Designing a small helical binder for a mixed polar and nonpolar face of the Corynebacterium tail terminator

The target is the tail terminator protein from Corynebacterium, and the sequence used here may be one domain of it. The site poses a mixed chemical problem. Acidic residues (D65, D70, D104 and D107) lie around a small nonpolar patch made by L117, V118 and L144, while R76, N72, Q142 and several threonines add positive charge and hydrogen-bonding groups. A binder must cover the greasy patch and still give the charged and polar groups suitable partners. Both the structures and the direction of every binding change described here are computed, and no measurement has confirmed them.

Target sequence: MPDYGTVGWQHAHPEFALQVAEYLHSRGIVADPHGEQRDERTAVYLNELPAAPDRAVCVFGVRRDHYTSDSNPTIRFSLAHRAAPGDVLDAEHLAELTFLALHDQTDLRLTADQTLLVCRQVVSDPALRDGNNRWVRVDTYQALAAVPNTLS

The binder is a 65-residue helical miniprotein, and its starting version is the first baseline.

Starting binder sequence: LRRFRRFFRDRRVRRLLRKGVTKEQLFKMFLILNGLDDDEDEEELRRDRREFLEFIRRVRRRFRQ

Structure prediction before any mutation:
Amino acid sequence: MPDYGTVGWQHAHPEFALQVAEYLHSRGIVADPHGEQRDERTAVYLNELPAAPDRAVCVFGVRRDHYTSDSNPTIRFSLAHRAAPGDVLDAEHLAELTFLALHDQTDLRLTADQTLLVCRQVVSDPALRDGNNRWVRVDTYQALAAVPNTLS
Amino acid sequence: LRRFRRFFRDRRVRRLLRKGVTKEQLFKMFLILNGLDDDEDEEELRRDRREFLEFIRRVRRRFRQ
Repeated sequence: MPDYGTVGWQHAHPEFALQVAEYLHSRGIVADPHGEQRDERTAVYLNELPAAPDRAVCVFGVRRDHYTSDSNPTIRFSLAHRAAPGDVLDAEHLAELTFLALHDQTDLRLTADQTLLVCRQVVSDPALRDGNNRWVRVDTYQALAAVPNTLS
Repeated sequence: LRRFRRFFRDRRVRRLLRKGVTKEQLFKMFLILNGLDDDEDEEELRRDRREFLEFIRRVRRRFRQ
């Protein structure tokens, strides 16, 4: 990763998925995305959900609105919530925790460097089993990244 | 019109108004909170944007503090 230092990005941070993961960690929902993904906490991954460990959240599908021509992009992203084999309630509970942290939020500080003016769930699908008998629920959110607008 | 009033009655929105969010930021927030971002065609979006900006001018006068 390039070192951007303390110079803030004026648009959605290029590591937006990581910022979401850091936020979810700060809320006690997932393990530290910068640390080891230990069994005692829900693992967290970016862009791709690995085969193990079983219990994990993956932040993926980050995309910006085609019409955001200014420094304040509209962002869509998804969370996959995977439970241990045979426990659909665990996937649903994990998704409920992330929902409470992200849905219908305004002025939401993800990290010191990223605030969302609004964040709202736009798609919620029931959990479905993967090929290894693990339940996965995918939810999709839409958010508006804050932009520096203090020019006075 | 009722959608706009409800939006601007939200304490969280009012707090952001005092922090100096732009009119375009507010309109995008309105669309997202009301689930309209994906549902409107270009003409509807343009009309809603115009009406929202007109309403904002009235709201800003009330919140001049």

In the starting model, helix 2 of the binder faces the target's acids: R12 forms a salt bridge with D104, K19 forms one with D107, and L16 lies against D107. Helix 3 covers the nonpolar patch. Its M29, I32 and L33 touch V118, Q25 hydrogen-bonds to N72, and K28 pairs with D70 while its side chain also reaches the backbone of N72. In the loop that follows, the binder's D38 pairs with the target's R76, and the binder's D37 hydrogen-bonds to Q142 but sits near D65, which has the same charge.

The first step combines G20L, V21A and K28A. The variant's predicted affinity probably sinks below the baseline, which is kept. G20 and V21 lie in the loop before helix 3 and make little or no contact, whereas K28 holds D70, N72 and L144. The prediction no longer places the binder reliably. Alanine cannot replace lysine's charge, which may contribute, but the three changes are not separated.

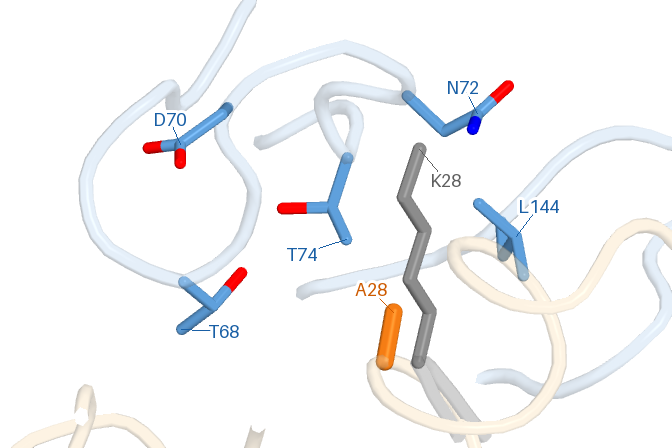
Close-up of K28A, with the old side chain in gray, the new one in orange and the target's T68, D70, N72, T74 and L144 in blue. Only one of the repeated predictions is pictured each time, with dashes for its possible hydrogen bonds; the text goes by what most predictions agree on, which may be fewer bonds.

The second step is R12W alone. When you put R12W into the binder, predicted affinity for the target falls, and the baseline stands. R12 pairs with the target's D104, hydrogen-bonds to its backbone and lies against T106. Tryptophan is large but uncharged, so the likely reason for the loss is that D104 has no positive partner. No dependable binding position is predicted for the variant.

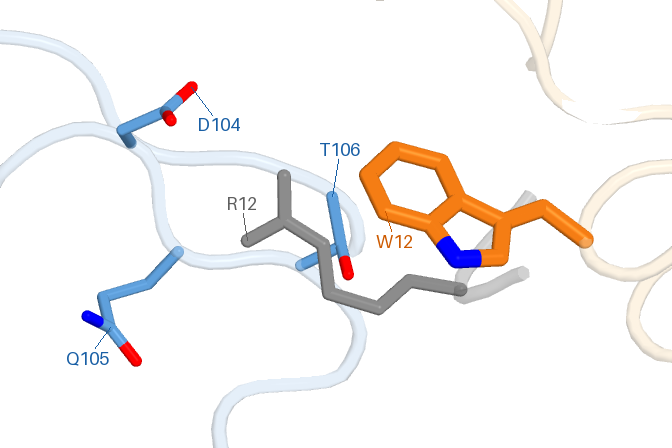
Close-up of R12W, laid onto the earlier design's pose, with the target's D104, Q105 and T106.

The third step joins G20A and V21Q. It seems that this variant binds the target less strongly than the baseline in the prediction, so neither change is kept. G20 has no steady contact and V21 only grazes L117, so lost contacts explain little. Glycine gives a loop unusual freedom, and even alanine may restrict it, but V21Q changes at the same time and the cause stays open.

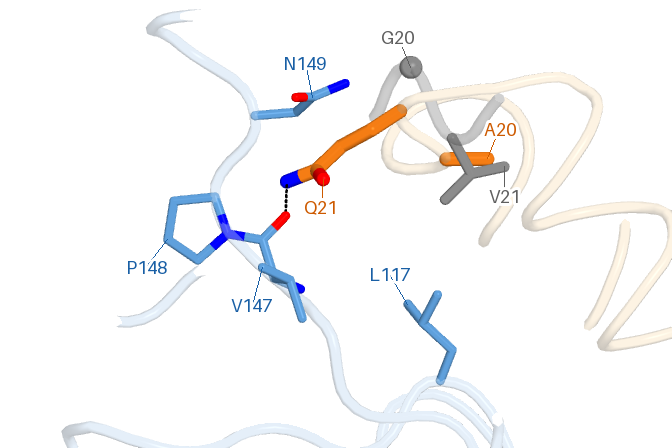
Close-up of V21Q and G20A, with the target's L117, V147, P148 and N149.

The fourth step brings together L16R, T22S, Q25R and D38S. The predicted interaction between the target and this variant suffers, and the baseline is unchanged. Three of the four positions make contacts: L16 with D107, Q25 with N72 and L117, and D38 with R76. Serine has no charge to offer R76, which is one plausible cost. The model finds no convincing arrangement of the complex, and the four changes cannot be told apart.

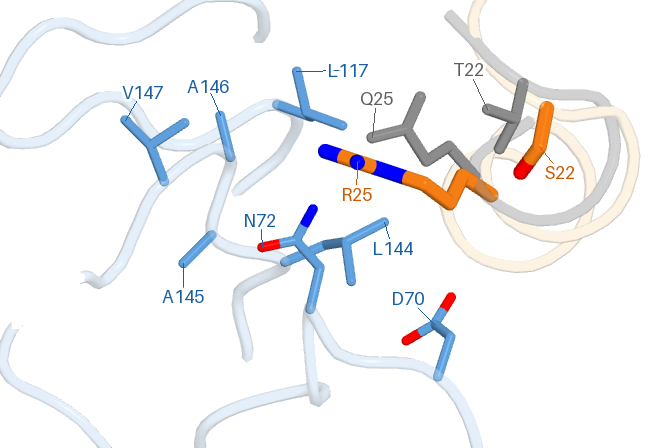
Close-up of Q25R and T22S, with the target's D70, N72, L117, L144, A145, A146 and V147.

In the fifth step a single change is made to the binder: K28H. The predicted outcome for binding is a decline, and K28 stays. Histidine is shorter than lysine and mostly uncharged at neutral pH, so it is probably a poor substitute in the salt bridge with the target's D70. Because nothing else changes, this step ties the loss to position 28 itself. The binding position again becomes uncertain.

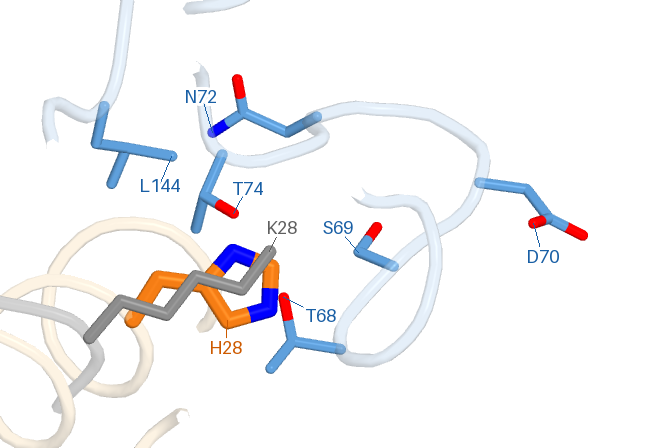
Close-up of K28H, with the target's T68, S69, D70, N72, T74 and L144.

The sixth step pairs Q25E with K28M. The variant's predicted affinity probably sinks below the baseline, which carries on unaltered. Q25 and K28 sit together on helix 3, above N72, D70 and the nonpolar patch. Methionine is long and greasy but has no charge for D70, and glutamate adds a negative charge to an already acidic region. Either could account for the lost placement.

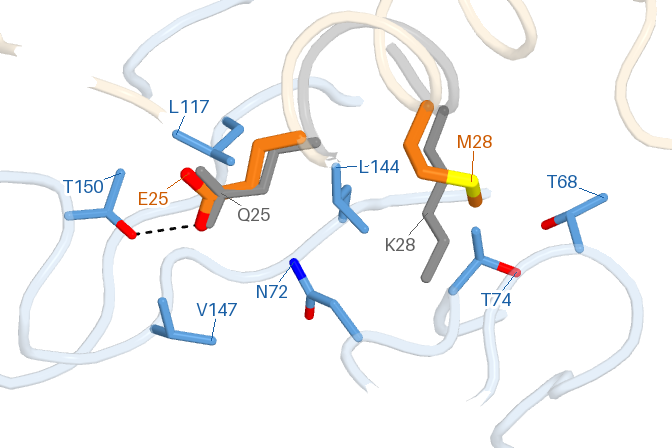
Close-up of Q25E and K28M, with the target's T68, N72, T74, L117, L144, V147 and T150.

The seventh step sets L16N beside M29R. When you put both into the binder, predicted affinity for the target falls, and both are dropped. M29 lies on L117 and V118, in the middle of the nonpolar patch, and L16 lies against D107. Arginine brings a charge to a greasy surface, which is a likely penalty, although L16N may share the blame. Here too the predicted complex is not settled.

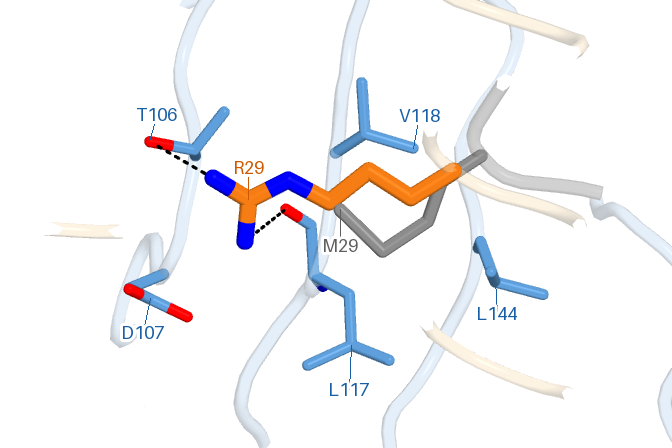
Close-up of M29R, with the target's T106, D107, L117, V118 and L144.

The eighth step is D37R alone. It seems that this variant binds the target about as strongly as the baseline in the prediction, and D37 is retained. The arginine keeps contact with Q142 but loses the hydrogen bond to it, while the acid that sat near the target's D65 is gone. The relief of like charge and the lost hydrogen bond may roughly cancel.

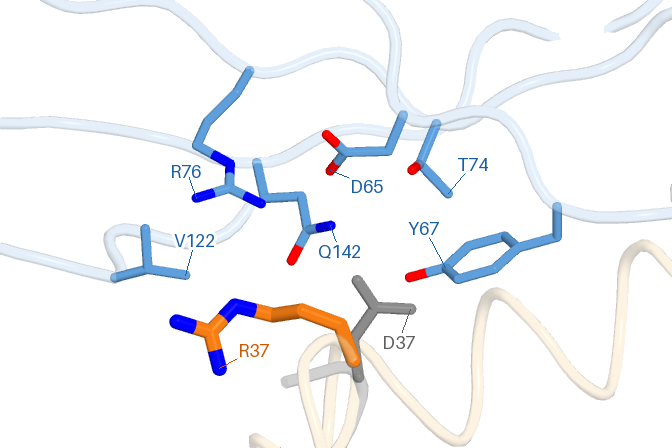
Close-up of D37R, with the target's D65, Y67, T74, R76, V122 and Q142.

The ninth step combines L33M with D37Y. The predicted interaction between the target and this variant benefits, and it becomes the new baseline. Y37 hydrogen-bonds to T68 and T74 and lies against both, as well as Q142. M33 keeps V118 and adds T106, and its backbone hydrogen-bonds to R120. The salt bridge between K28 and D70 is lost in this model. Tyrosine offers both an aromatic face and a polar hydroxyl, which suits threonines, but the gain cannot be divided between the two changes.

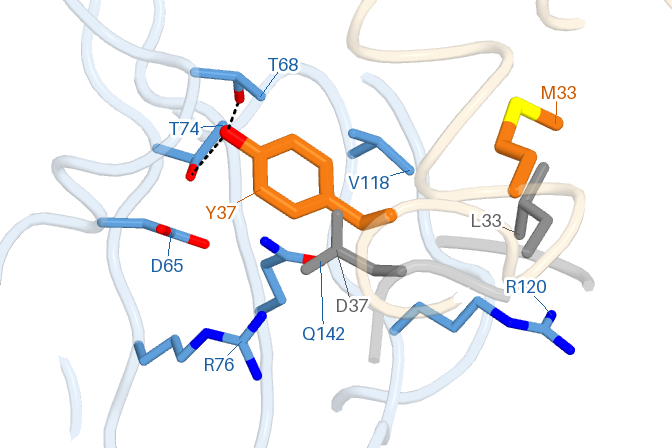
Close-up of D37Y and L33M, with the target's D65, T68, T74, R76, V118, R120 and Q142.

In the tenth step, three changes are made to the new baseline: I32M, Y37F and E40R. The predicted outcome for binding is no change, so none is carried forward. Phenylalanine lacks the hydroxyl, and the hydrogen bonds to T68 and T74 disappear, though the ring still touches T74 and Q142 and now reaches Y67. M32 keeps V118 and adds A143, while M33 loses V118. K28 regains D70. These gains and losses may offset one another; R40 makes no steady contact.

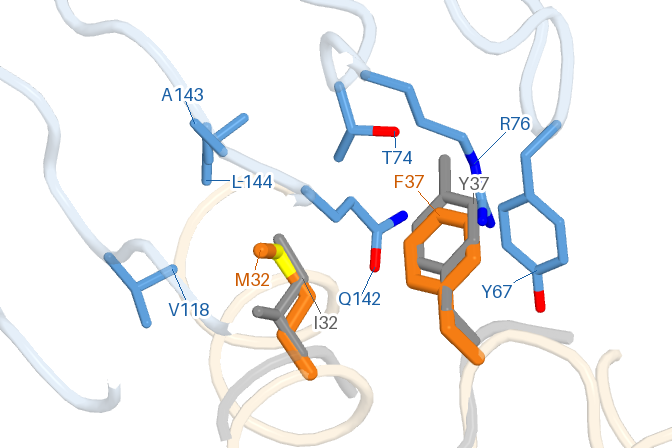
Close-up of I32M and Y37F, with the target's Y67, T74, R76, V118, Q142, A143 and L144.

The eleventh step joins L1H and V13I. The variant's predicted affinity probably rises above the baseline, and both changes are kept. Neither residue touches the target before or after. The one recorded difference at the interface is that K28 again pairs with D70. That may help, but the contacts do not show how either distant change would cause it.

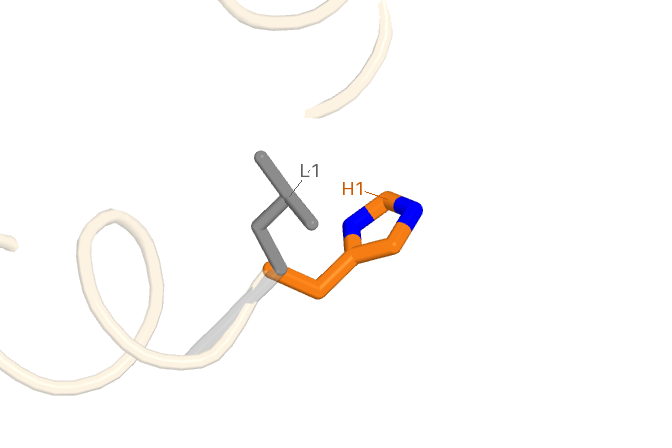
Close-up of L1H, where no target residue is close enough to be drawn.

The twelfth step pairs Q25R with D38W. When you put both into the binder, predicted affinity for the target falls far, and the baseline holds. Q25 hydrogen-bonds to N72 and covers L117, and the binder's D38 pairs with the target's R76. Tryptophan cannot supply the negative charge that R76 meets in the baseline, a probable part of the loss, but Q25R may contribute as well. The binder's placement is no longer reliable.

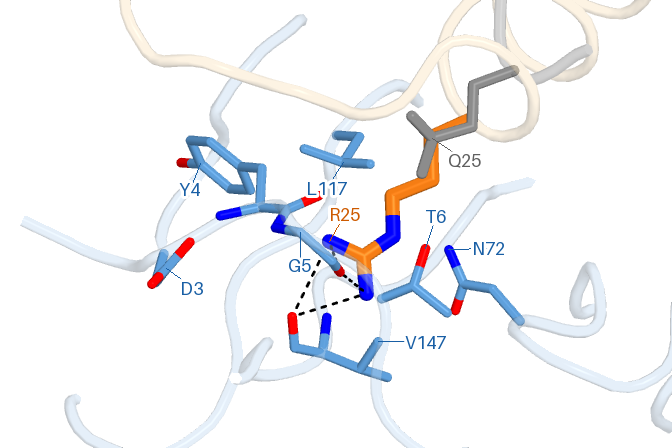
Close-up of Q25R, with the target's D3, Y4, G5, T6, N72, L117 and V147.

The thirteenth step is L26M alone. It seems that this variant binds the target more strongly than the baseline in the prediction, and M26 is carried forward. Position 26 is on helix 3 but has no steady contact with the target. Its neighbor Q25 now also touches L144. A small shift of the helix could produce this, though the contacts alone do not establish it.

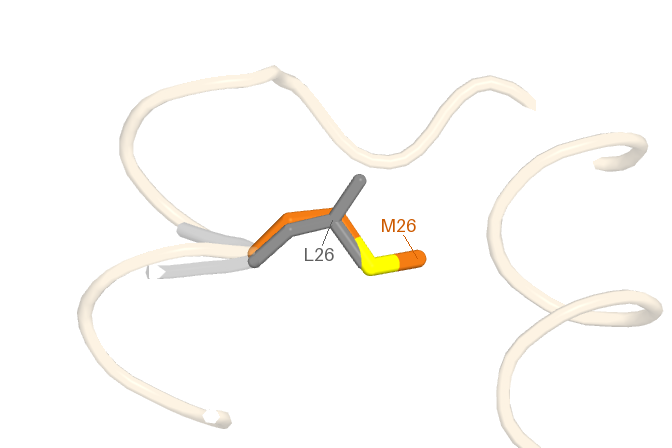
Close-up of L26M, where no target residue is close enough to be drawn.

The fourteenth step combines V21A with R49F. The predicted interaction between the target and this variant suffers badly, and neither change is kept. The smaller A21 gives up V21's contact with L117, and Q25 loses L144. Position 49, on helix 4, touches nothing on the target in either form. These modest losses do not fully explain so large a fall, and the two changes are not separated.

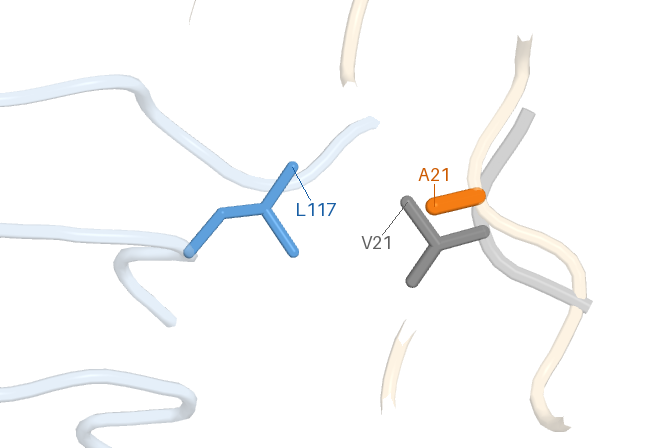
Close-up of V21A, with the target's L117.

In the fifteenth step, three changes are made: V21A, M29A and R60A. The predicted outcome for binding is an improvement, and all three enter the baseline. A21 now only brushes L117, and A29 keeps V118 but gives up L117. Around them, L16 gains L117, I32 gains L144 and M33 gains D104, while I32 loses R120 and M33 loses T106. Smaller side chains may let neighbors settle closer. Since V21A is also present here, it is not harmful in every setting. R60 makes no contact before or after its change.

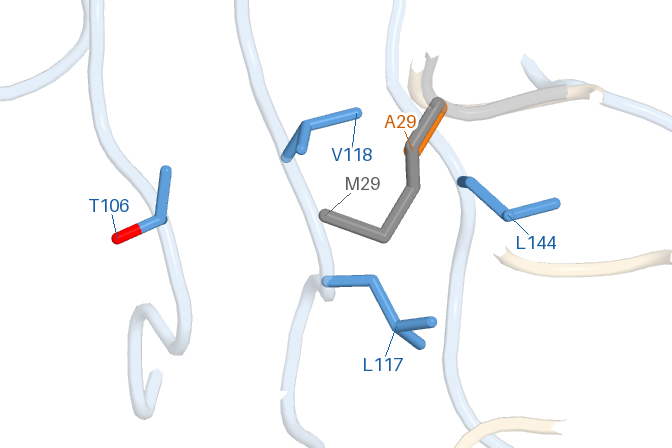
Close-up of M29A, with the target's T106, L117, V118 and L144.

The sixteenth step brings together K23E, L45K, R62E and F63M. The variant's predicted affinity probably rises above the baseline, and all four changes are adopted. Only position 45 touches the target: K45 lies against Y67, as L45 did. The binder's E42 now reaches Y67 too, while I32 loses L144. Such small shifts do not explain the gain, and no single change can be credited.

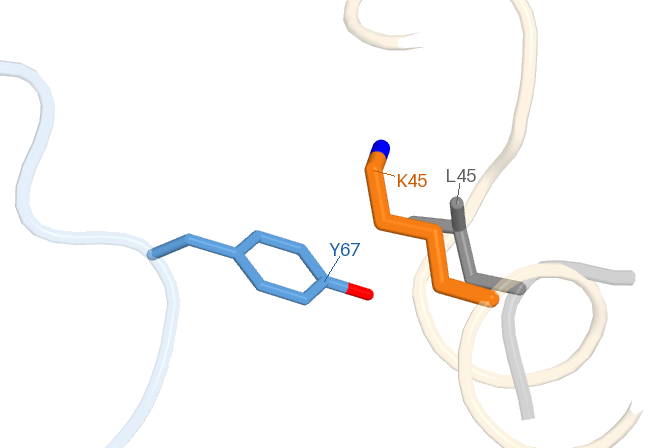
Close-up of L45K, with the target's Y67.

This design is the best of the series, and its predicted binding is far stronger than that of the starting version. It carries L1H, V13I, V21A, K23E, L26M, M29A, L33M, D37Y, L45K, R60A, R62E and F63M.

Final binder sequence: HRRFRRFFRDRRIRRLLRKGATEEQMFKAFLIMNGLYDDEDEEEKRRDRREFLEFIRRVAREMRQ

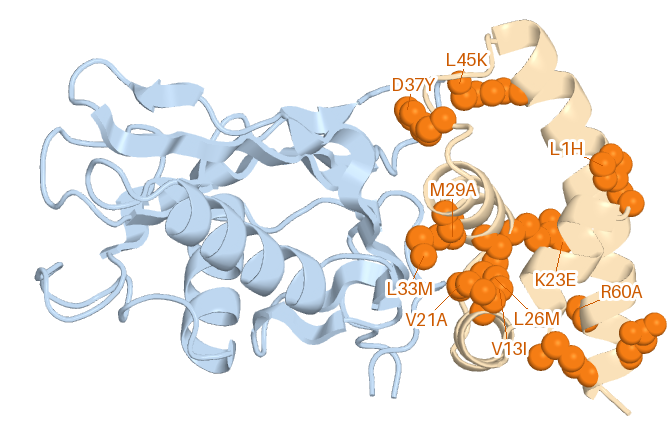
The whole final complex, with the target in pale blue, the binder in pale orange and the side chains that differ from the start as orange spheres.

Taken together, the predictions favor a binder that meets the target's charges with opposite ones and covers its nonpolar patch with uncharged side chains. The clearest evidence is at positions 12 and 28, where single changes are costly. Arginine at 12 suits D104, and lysine at 28 suits D70 and N72; histidine fails at 28 on its own, and alanine and methionine fail there in company. K19 keeps its salt bridge with D107 throughout the final model, but it is never varied. An acid at 38 is a sensible partner for R76, since serine and tryptophan both appear in losing combinations.

Over L117, V118 and L144, the final model uses L16, A29, I32 and M33. Alanine is accepted at 29 within a winning group, whereas arginine there belongs to a losing one, so a charge on this patch is best avoided. Glutamine at 25 is also worth keeping: arginine and glutamate occur only in losing combinations, though never alone. At 37, tyrosine is the favored choice, touching D65, Y67, T74 and Q142 in the final model, while arginine brings no gain over the original aspartate.

Some advice must stay tentative. Both combinations that replace G20 lose, so that glycine is best left alone, and R49F is a doubtful change because it appears only in a large loss. Several gains involve residues that never touch the target, a reminder that contacts alone do not account for every predicted improvement.